Interviewer: The target is a phage head-tail adaptor, with this sequence: MSLPEVEVANYLANDEKLMQQMASLRIDKLSYAPVFTGTPDDAFIKASSAPWIRVTPIPGDDAIYSDDARLFEYPRVQVDFWIRKEKMAHLEELQQRITDTLYSHGFNRYYKDRYADPDLDGCLMVTANFEGFEMKGE

The starting minibinder is: SEERRRFMLYMFKRQGPELLEKLKRLAKEKGSPEIMKFYRESKAEFEKLVKEEDVDGLMELAKDVKREIRAQ

The predicted pose of the binder on its target:
Amino acid sequence: MSLPEVEVANYLANDEKLMQQMASLRIDKLSYAPVFTGTPDDAFIKASSAPWIRVTPIPGDDAIYSDDARLFEYPRVQVDFWIRKEKMAHLEELQQRITDTLYSHGFNRYYKDRYADPDLDGCLMVTANFEGFEMKGE
Amino acid sequence: SEERRRFMLYMFKRQGPELLEKLKRLAKEKGSPEIMKFYRESKAEFEKLVKEEDVDGLMELAKDVKREIRAQ
Repeated sequence: MSLPEVEVANYLANDEKLMQQMASLRIDKLSYAPVFTGTPDDAFIKASSAPWIRVTPIPGDDAIYSDDARLFEYPRVQVDFWIRKEKMAHLEELQQRITDTLYSHGFNRYYKDRYADPDLDGCLMVTANFEGFEMKGE
Repeated sequence: SEERRRFMLYMFKRQGPELLEKLKRLAKEKGSPEIMKFYRESKAEFEKLVKEEDVDGLMELAKDVKREIRAQ
């Protein structure tokens, strides 16, 4: 079984419309889907590479639903994307596409989106948290 | 929240039938009329709770079914 961050990254990377939408906003031409389960190489991290997506796991999912912890799983991931400031008009559209893609794959956005401080000149970073629901196997 | 409640209902609709089929397979595998009866009752209750959109009831039913599967 894949880890939840790997599953989510695959759902996003395999959504052709999402990947085309991202590519239409990017300066650089990429031969792969820029959806990462970790920090990409320093050489990739530049405004001309945006947009790209990072998916990271959120630990401690069982503690929130303690009565259910033995029987169910609530896998949680953080999904971040970068977008160039001059493409800000497309931010909400991209955010909504990510949200809709993940909902169709059983991951619900459970926190309001936050615009984090830019960690890269010329970009905005958008972060959101998603929660799945799985009935644990035997 | 109402949004999370709708999501949970959606997920029970997707995963509930698979859980019930697992219970049915177990009943057949064990040849147990008691487990088969529990399956039929659980299936009927599941359908009722989905129609009522009773997420809390669906959670409790799923717990009961999973506990039965684990006990075997």

Designer: All the structures and binding effects here come from computer prediction, with no laboratory measurement behind them.

Interviewer: Would Q15F, in the binder's first helix, hurt its grip on the target?

Designer: Yes, predicted binding is far weaker, so the starting design remains the reference. Q15 hydrogen-bonds to the backbone of target F133 and M135 and rests against M135. A phenylalanine side chain cannot make those bonds, which may be why the mutant has no reliable bound position.

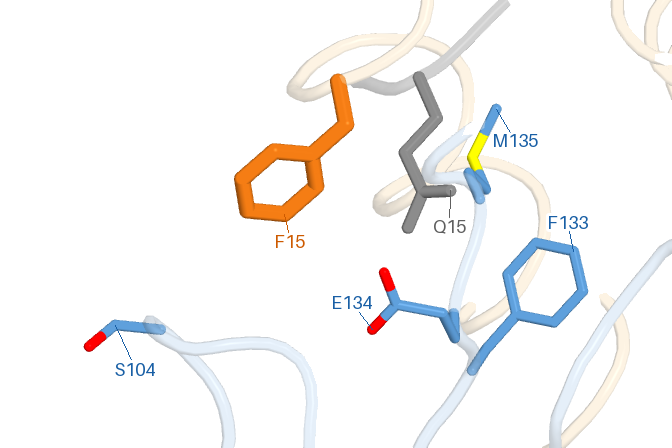
Q15F beside target F133, E134 and M135, with the old side chain gray, the new one orange and target residues blue. Dashes in these pictures mark polar contacts in a single prediction; the description keeps to bonds found in a majority of the models.

Interviewer: How do F7L, R67M and R70F look together?

Designer: Very poor: modelled binding collapses. Binder F7 lies across target Y103, G106, F107, N108 and G132, while in the third helix R67 grazes target L71 and R70 leans on it. Losing the broad ring is a plausible cause, but the mutant's placement is too uncertain to apportion blame.

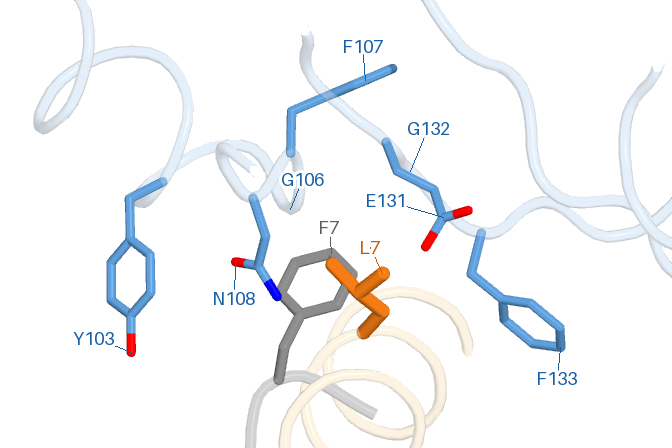
F7L with target Y103, G106, F107 and N108.

Interviewer: Does R70S alone compromise binding relative to the reference?

Designer: No, it is predicted to roughly match it, and the reference stands. The short serine gives up arginine's contact with target L71, so that contact seems dispensable.

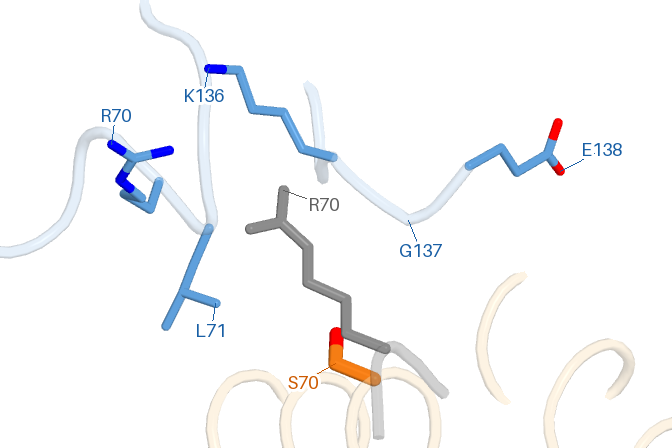
Binder R70S near target L71 and K136 to E138.

Interviewer: Would K22R, K24E and R70N leave it binding any differently?

Designer: Yes, more strongly in the prediction, and this becomes the reference. Binder K22 only brushes target E138, whereas R22 forms a salt bridge with it and hydrogen-bonds to the backbone of G137. Position 24 stays clear of the target, and N70 just skims L71. Binder F7 also loses target G132, and binder K63 stops packing against target D68. Arginine's longer reach may explain the gain, though it is not tested alone.

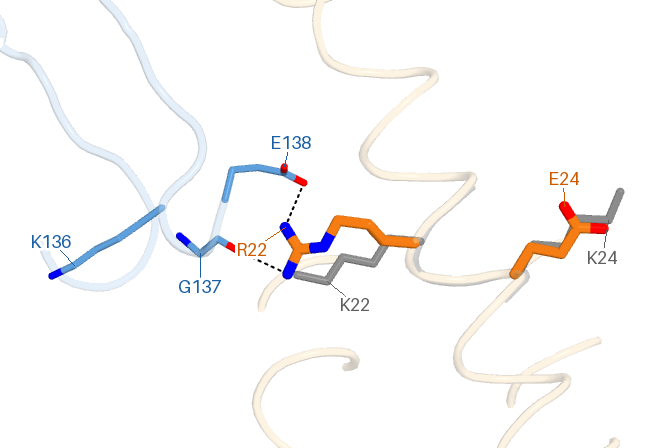
K22R and K24E with target K136, G137 and E138.

Interviewer: How would you describe the impact of Y10W, R14A and Q15M?

Designer: Strongly negative, most likely, with no dependable complex predicted. Binder Y10 sits against target Y103, R14 hydrogen-bonds to the backbone of target S104, and Q15 to that of F133 and M135. Alanine and methionine cannot replace these polar links, and tryptophan adds bulk, so any of them could contribute.

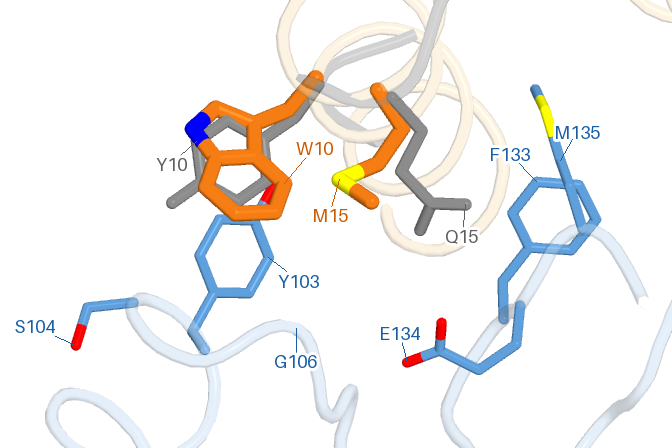
Q15M and Y10W laid onto the reference pose, with target Y103, F133 and M135.

Interviewer: Is the mutant with F7S and R67H a weaker or stronger partner?

Designer: Weaker, the prediction suggests. Serine trades the ring's broad packing for hydrogen bonds to the backbone of target G106 and F133, while H67 stays peripheral. The first helix seems to shift: E3 and R4 gain contacts with target N108 and D62 respectively, but Y10 loses target Y103, M11 loses G106, and Q15 loses its bond to F133. The new polar contacts apparently fall short of compensating.

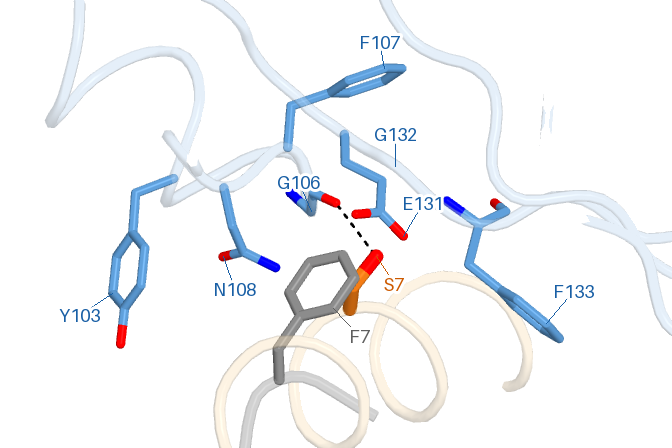
F7S among target Y103, G106, N108 and F133.

Interviewer: Would F7V by itself hurt the grip?

Designer: Yes, it is expected to weaken binding severely, leaving no convincing pose. Valine is hydrophobic, but probably too small to cover the target patch from Y103 to N108 as phenylalanine does.

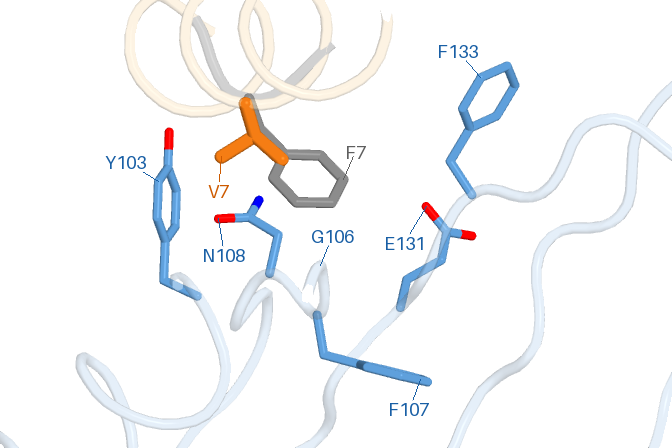
F7V laid onto the reference pose, with target Y103, G106, F107 and N108.

Interviewer: How does Q15A look for binding?

Designer: Very poor; computed binding deteriorates until the binder has no settled position. Alanine removes the bonds to the backbone of target F133 and M135 without adding bulk. With large and small replacements both faring badly, the amide itself seems to matter.

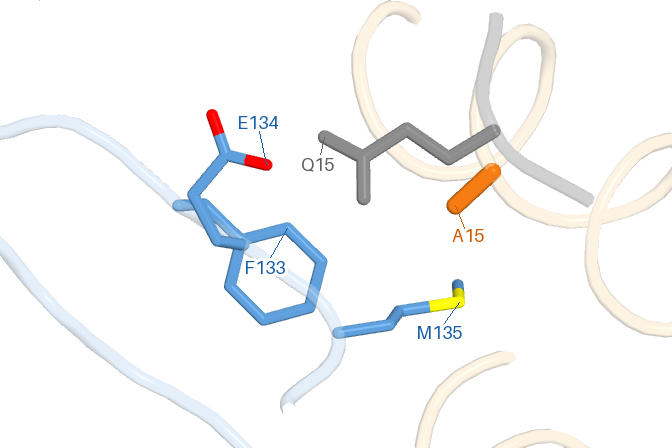
Q15A laid onto the reference pose, beside target F133, E134 and M135.

Interviewer: Does M59V, in the third helix, compromise binding?

Designer: Yes, heavily, according to the prediction. Methionine touches target F72 and F133, but valine reaches only F72, and binder K63 loses its own contact with F72. A long, flexible side chain appears necessary to bridge these aromatic rings.

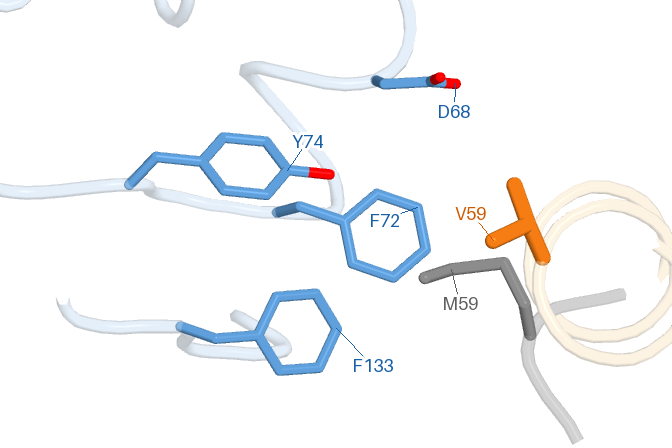
M59V with target F72, Y74 and F133.

Interviewer: Would M11Y, K63L and R67F make it bind any differently?

Designer: Yes, more weakly, as modelled. Binder M11 lies against target G106 and F133. Tyrosine keeps F133, swaps G106 for E134 and hydrogen-bonds to the backbone of M135, while binder Q15 loses its backbone bonds and F12 loses M135. L63 retains target L71 and F72, F67 makes no lasting contact, and binder R4 gains a salt bridge to target D62 but approaches the like-charged R76. Tyrosine may be displacing Q15, though no mutant isolates that.

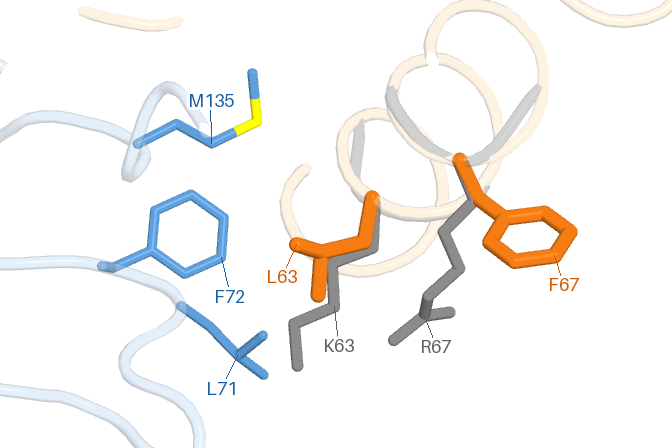
K63L and R67F with target L71, F72 and M135, the old binder laid onto the new pose.

Interviewer: What is the impact of Q15N?

Designer: Negative, by prediction. Asparagine keeps the amide but is one carbon shorter. It forms no bonds to the target backbone and only grazes M135, so reach appears to count as well as chemistry.

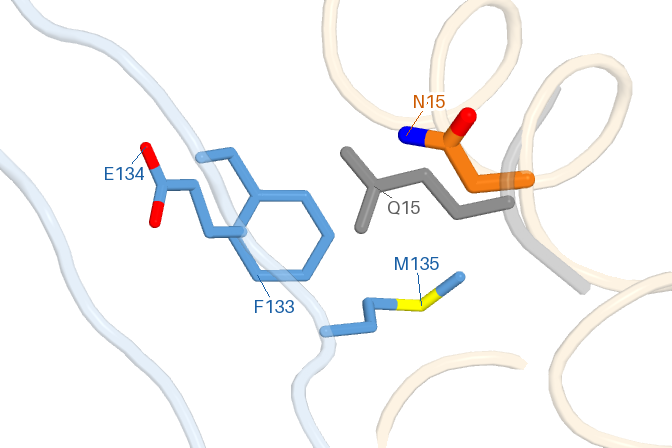
Q15N beside target F133, E134 and M135.

Interviewer: Do M8V, K66W and R67W make a weaker or stronger partner?

Designer: A much weaker one, it appears, with no credible complex predicted. Binder M8 rests on target F133. K66 lies against target L71 and M135 and bonds to the backbone of K136, while R67 has only glancing contacts. Valine may fall short, or the neighbouring tryptophans may crowd the interface.

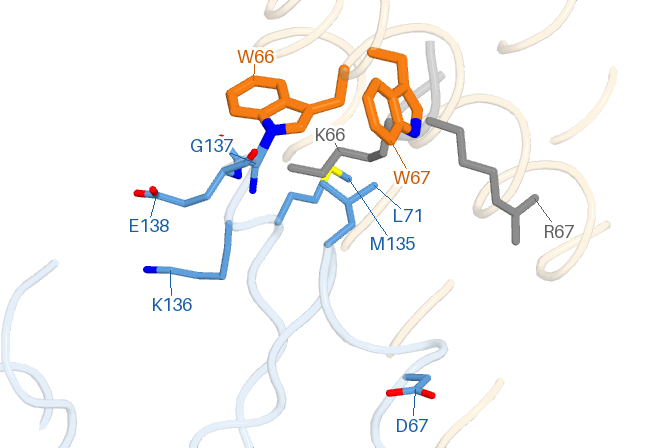
K66W and R67W near target D67, L71, M135 and K136.

Interviewer: Would F12Q hurt the binder's hold?

Designer: Yes, predicted binding drops sharply, and the pose becomes unreliable. The ring of binder F12 nestles against target F133 and M135, and a flexible amide is presumably a poor substitute for that flat surface.

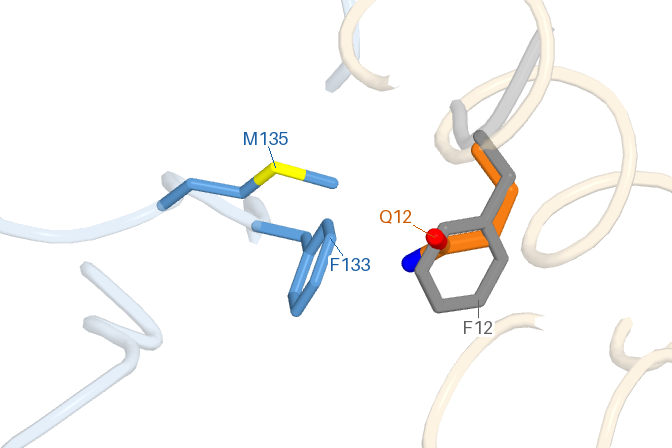
F12Q laid onto the reference pose, with target F133 and M135.

Interviewer: How does Y10I look?

Designer: Promising: modelled binding improves, and this is the new reference. Both side chains touch target Y103, so the contacts don't explain the gain. A compact hydrophobic group may simply sit more comfortably there.

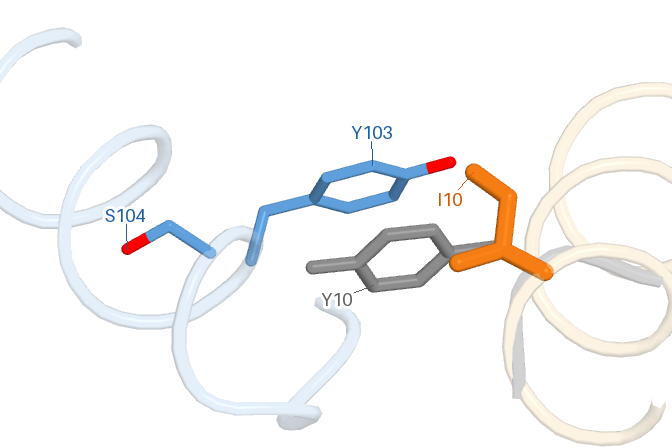
Y10I beside target Y103 and S104.

Interviewer: Does D54S, in a binder loop, compromise binding?

Designer: No, the prediction is about level, and the reference is unchanged. Neither residue engages the target. Binder K66 picks up a contact with target F72, to no evident benefit.

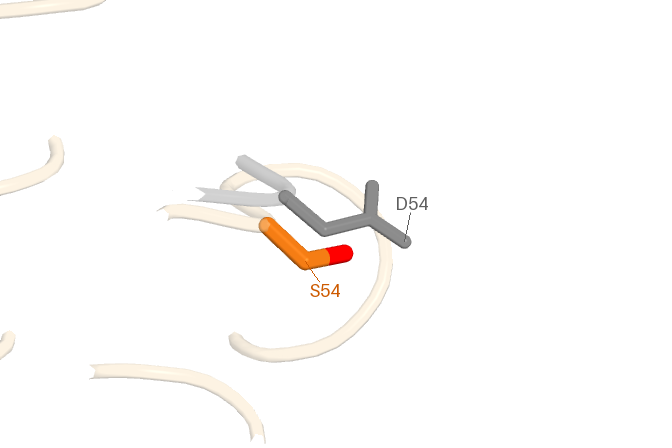
D54S, with no target residue close enough to draw.

Interviewer: Would F7L, L19M and K63W change how it binds?

Designer: Yes, it is expected to bind far more weakly, with no trustworthy placement. In the reference, F7 covers the patch around target Y103, L19 touches target M135, and K63 lies along target L71 and F72. Every mutant so far that replaces F7 suffers, making F7L a suspect, but the others could contribute.

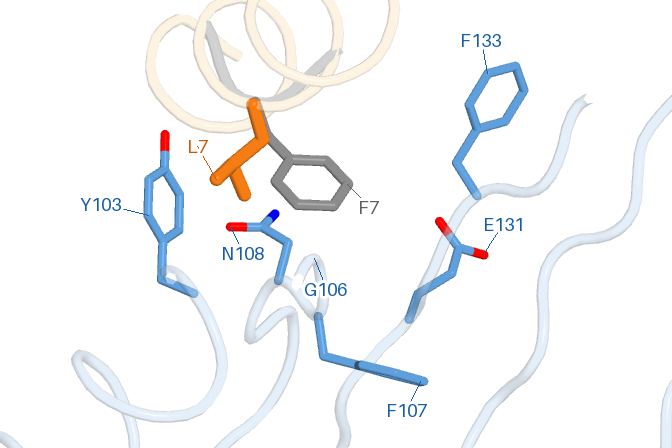
F7L laid onto the reference pose, with target Y103, G106, F107 and N108.

Interviewer: How would you describe the impact of R6E, S32D and K66L?

Designer: Positive, the prediction indicates, so all are carried forward. Binder K66 touches target L71 and here bonds to the backbone of L71 and M135. Leucine gives up those bonds and packs against L71 and F72, a natural hydrophobic match. Position 6 still just brushes target Y103, loop position 32 stays out of contact, and binder R67 loses a salt bridge to target D68. The leucine may be responsible, but the mutations also make the binder more negative, and these effects aren't separated.

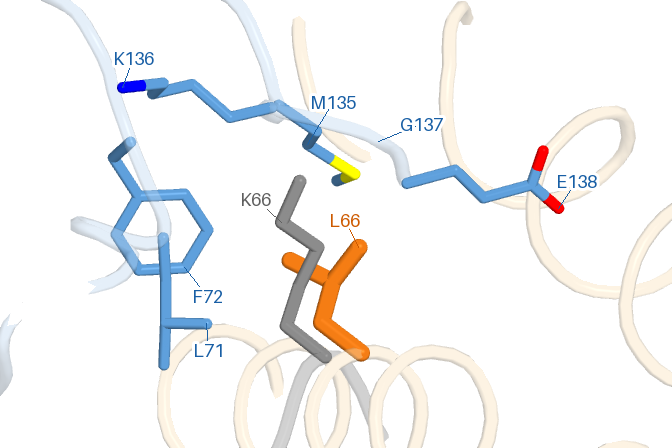
K66L with target L71, F72 and M135.

Interviewer: Is the mutant with F12H and D54S a weaker or stronger partner?

Designer: Stronger, as computed, and it becomes the reference. Histidine keeps phenylalanine's contacts with target F133 and M135, S54 stays away from the target, and binder M59 regains F133. D54S alone makes little difference on the previous background, which points tentatively to F12H. Unlike glutamine, histidine preserves a flat ring, though the contacts don't show why it would beat phenylalanine.

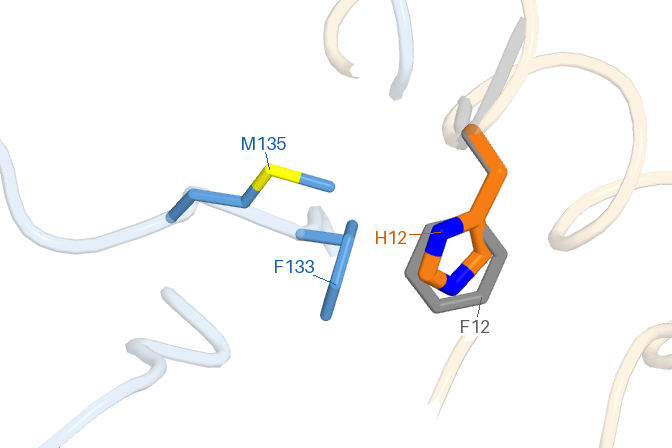
F12H against target F133 and M135.

Interviewer: Which design comes out best overall?

Designer: That one, carrying R6E, Y10I, F12H, K22R, K24E, S32D, D54S, K66L and R70N. It has a confidently modelled interface and is predicted to bind far better than the start. Its sequence is: SEERREFMLIMHKRQGPELLERLERLAKEKGDPEIMKFYRESKAEFEKLVKEESVDGLMELAKDVLREINAQ

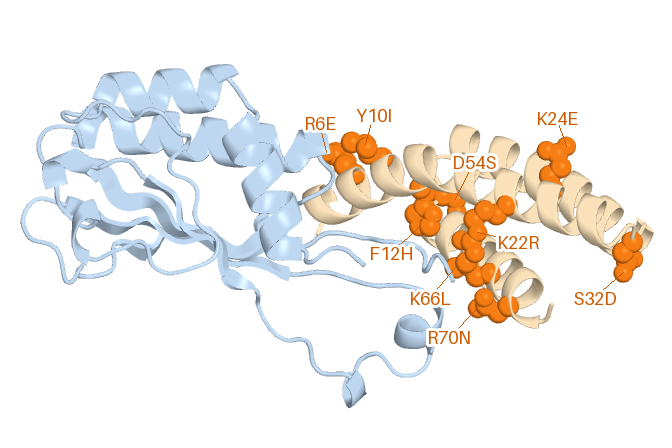
The final complex, with the target pale blue, the binder pale orange and the side chains that differ from the start as orange spheres.

Interviewer: So what does this target want from a binder?

Designer: The predictions favor two helices gathered around target F133 and M135. On the binder's first helix, they favor phenylalanine at 7 to cover the patch from Y103 to N108, a flat ring such as histidine at 12, and glutamine at 15 to reach the target backbone. Isoleucine suits position 10. The best design also packs M8, M11 and L19 against the target, pairs R4 with target E131, and has R14 and R22 bonding to the target backbone, though none of these is tested singly.

On the third helix, they favor a long methionine at 59, bridging target F72 and F133, with A62, K63 and probably a leucine at 66 lining the hydrophobic surface around L71 and F72. Binder positions 54 and 70 look tolerant.

They argue against shrinking 7 or 59, losing the ring at 12, and either removing or shortening the amide at 15. Large new aromatics at 10, 11, 63, 66 and 67 also deserve caution, although they appear only in combinations.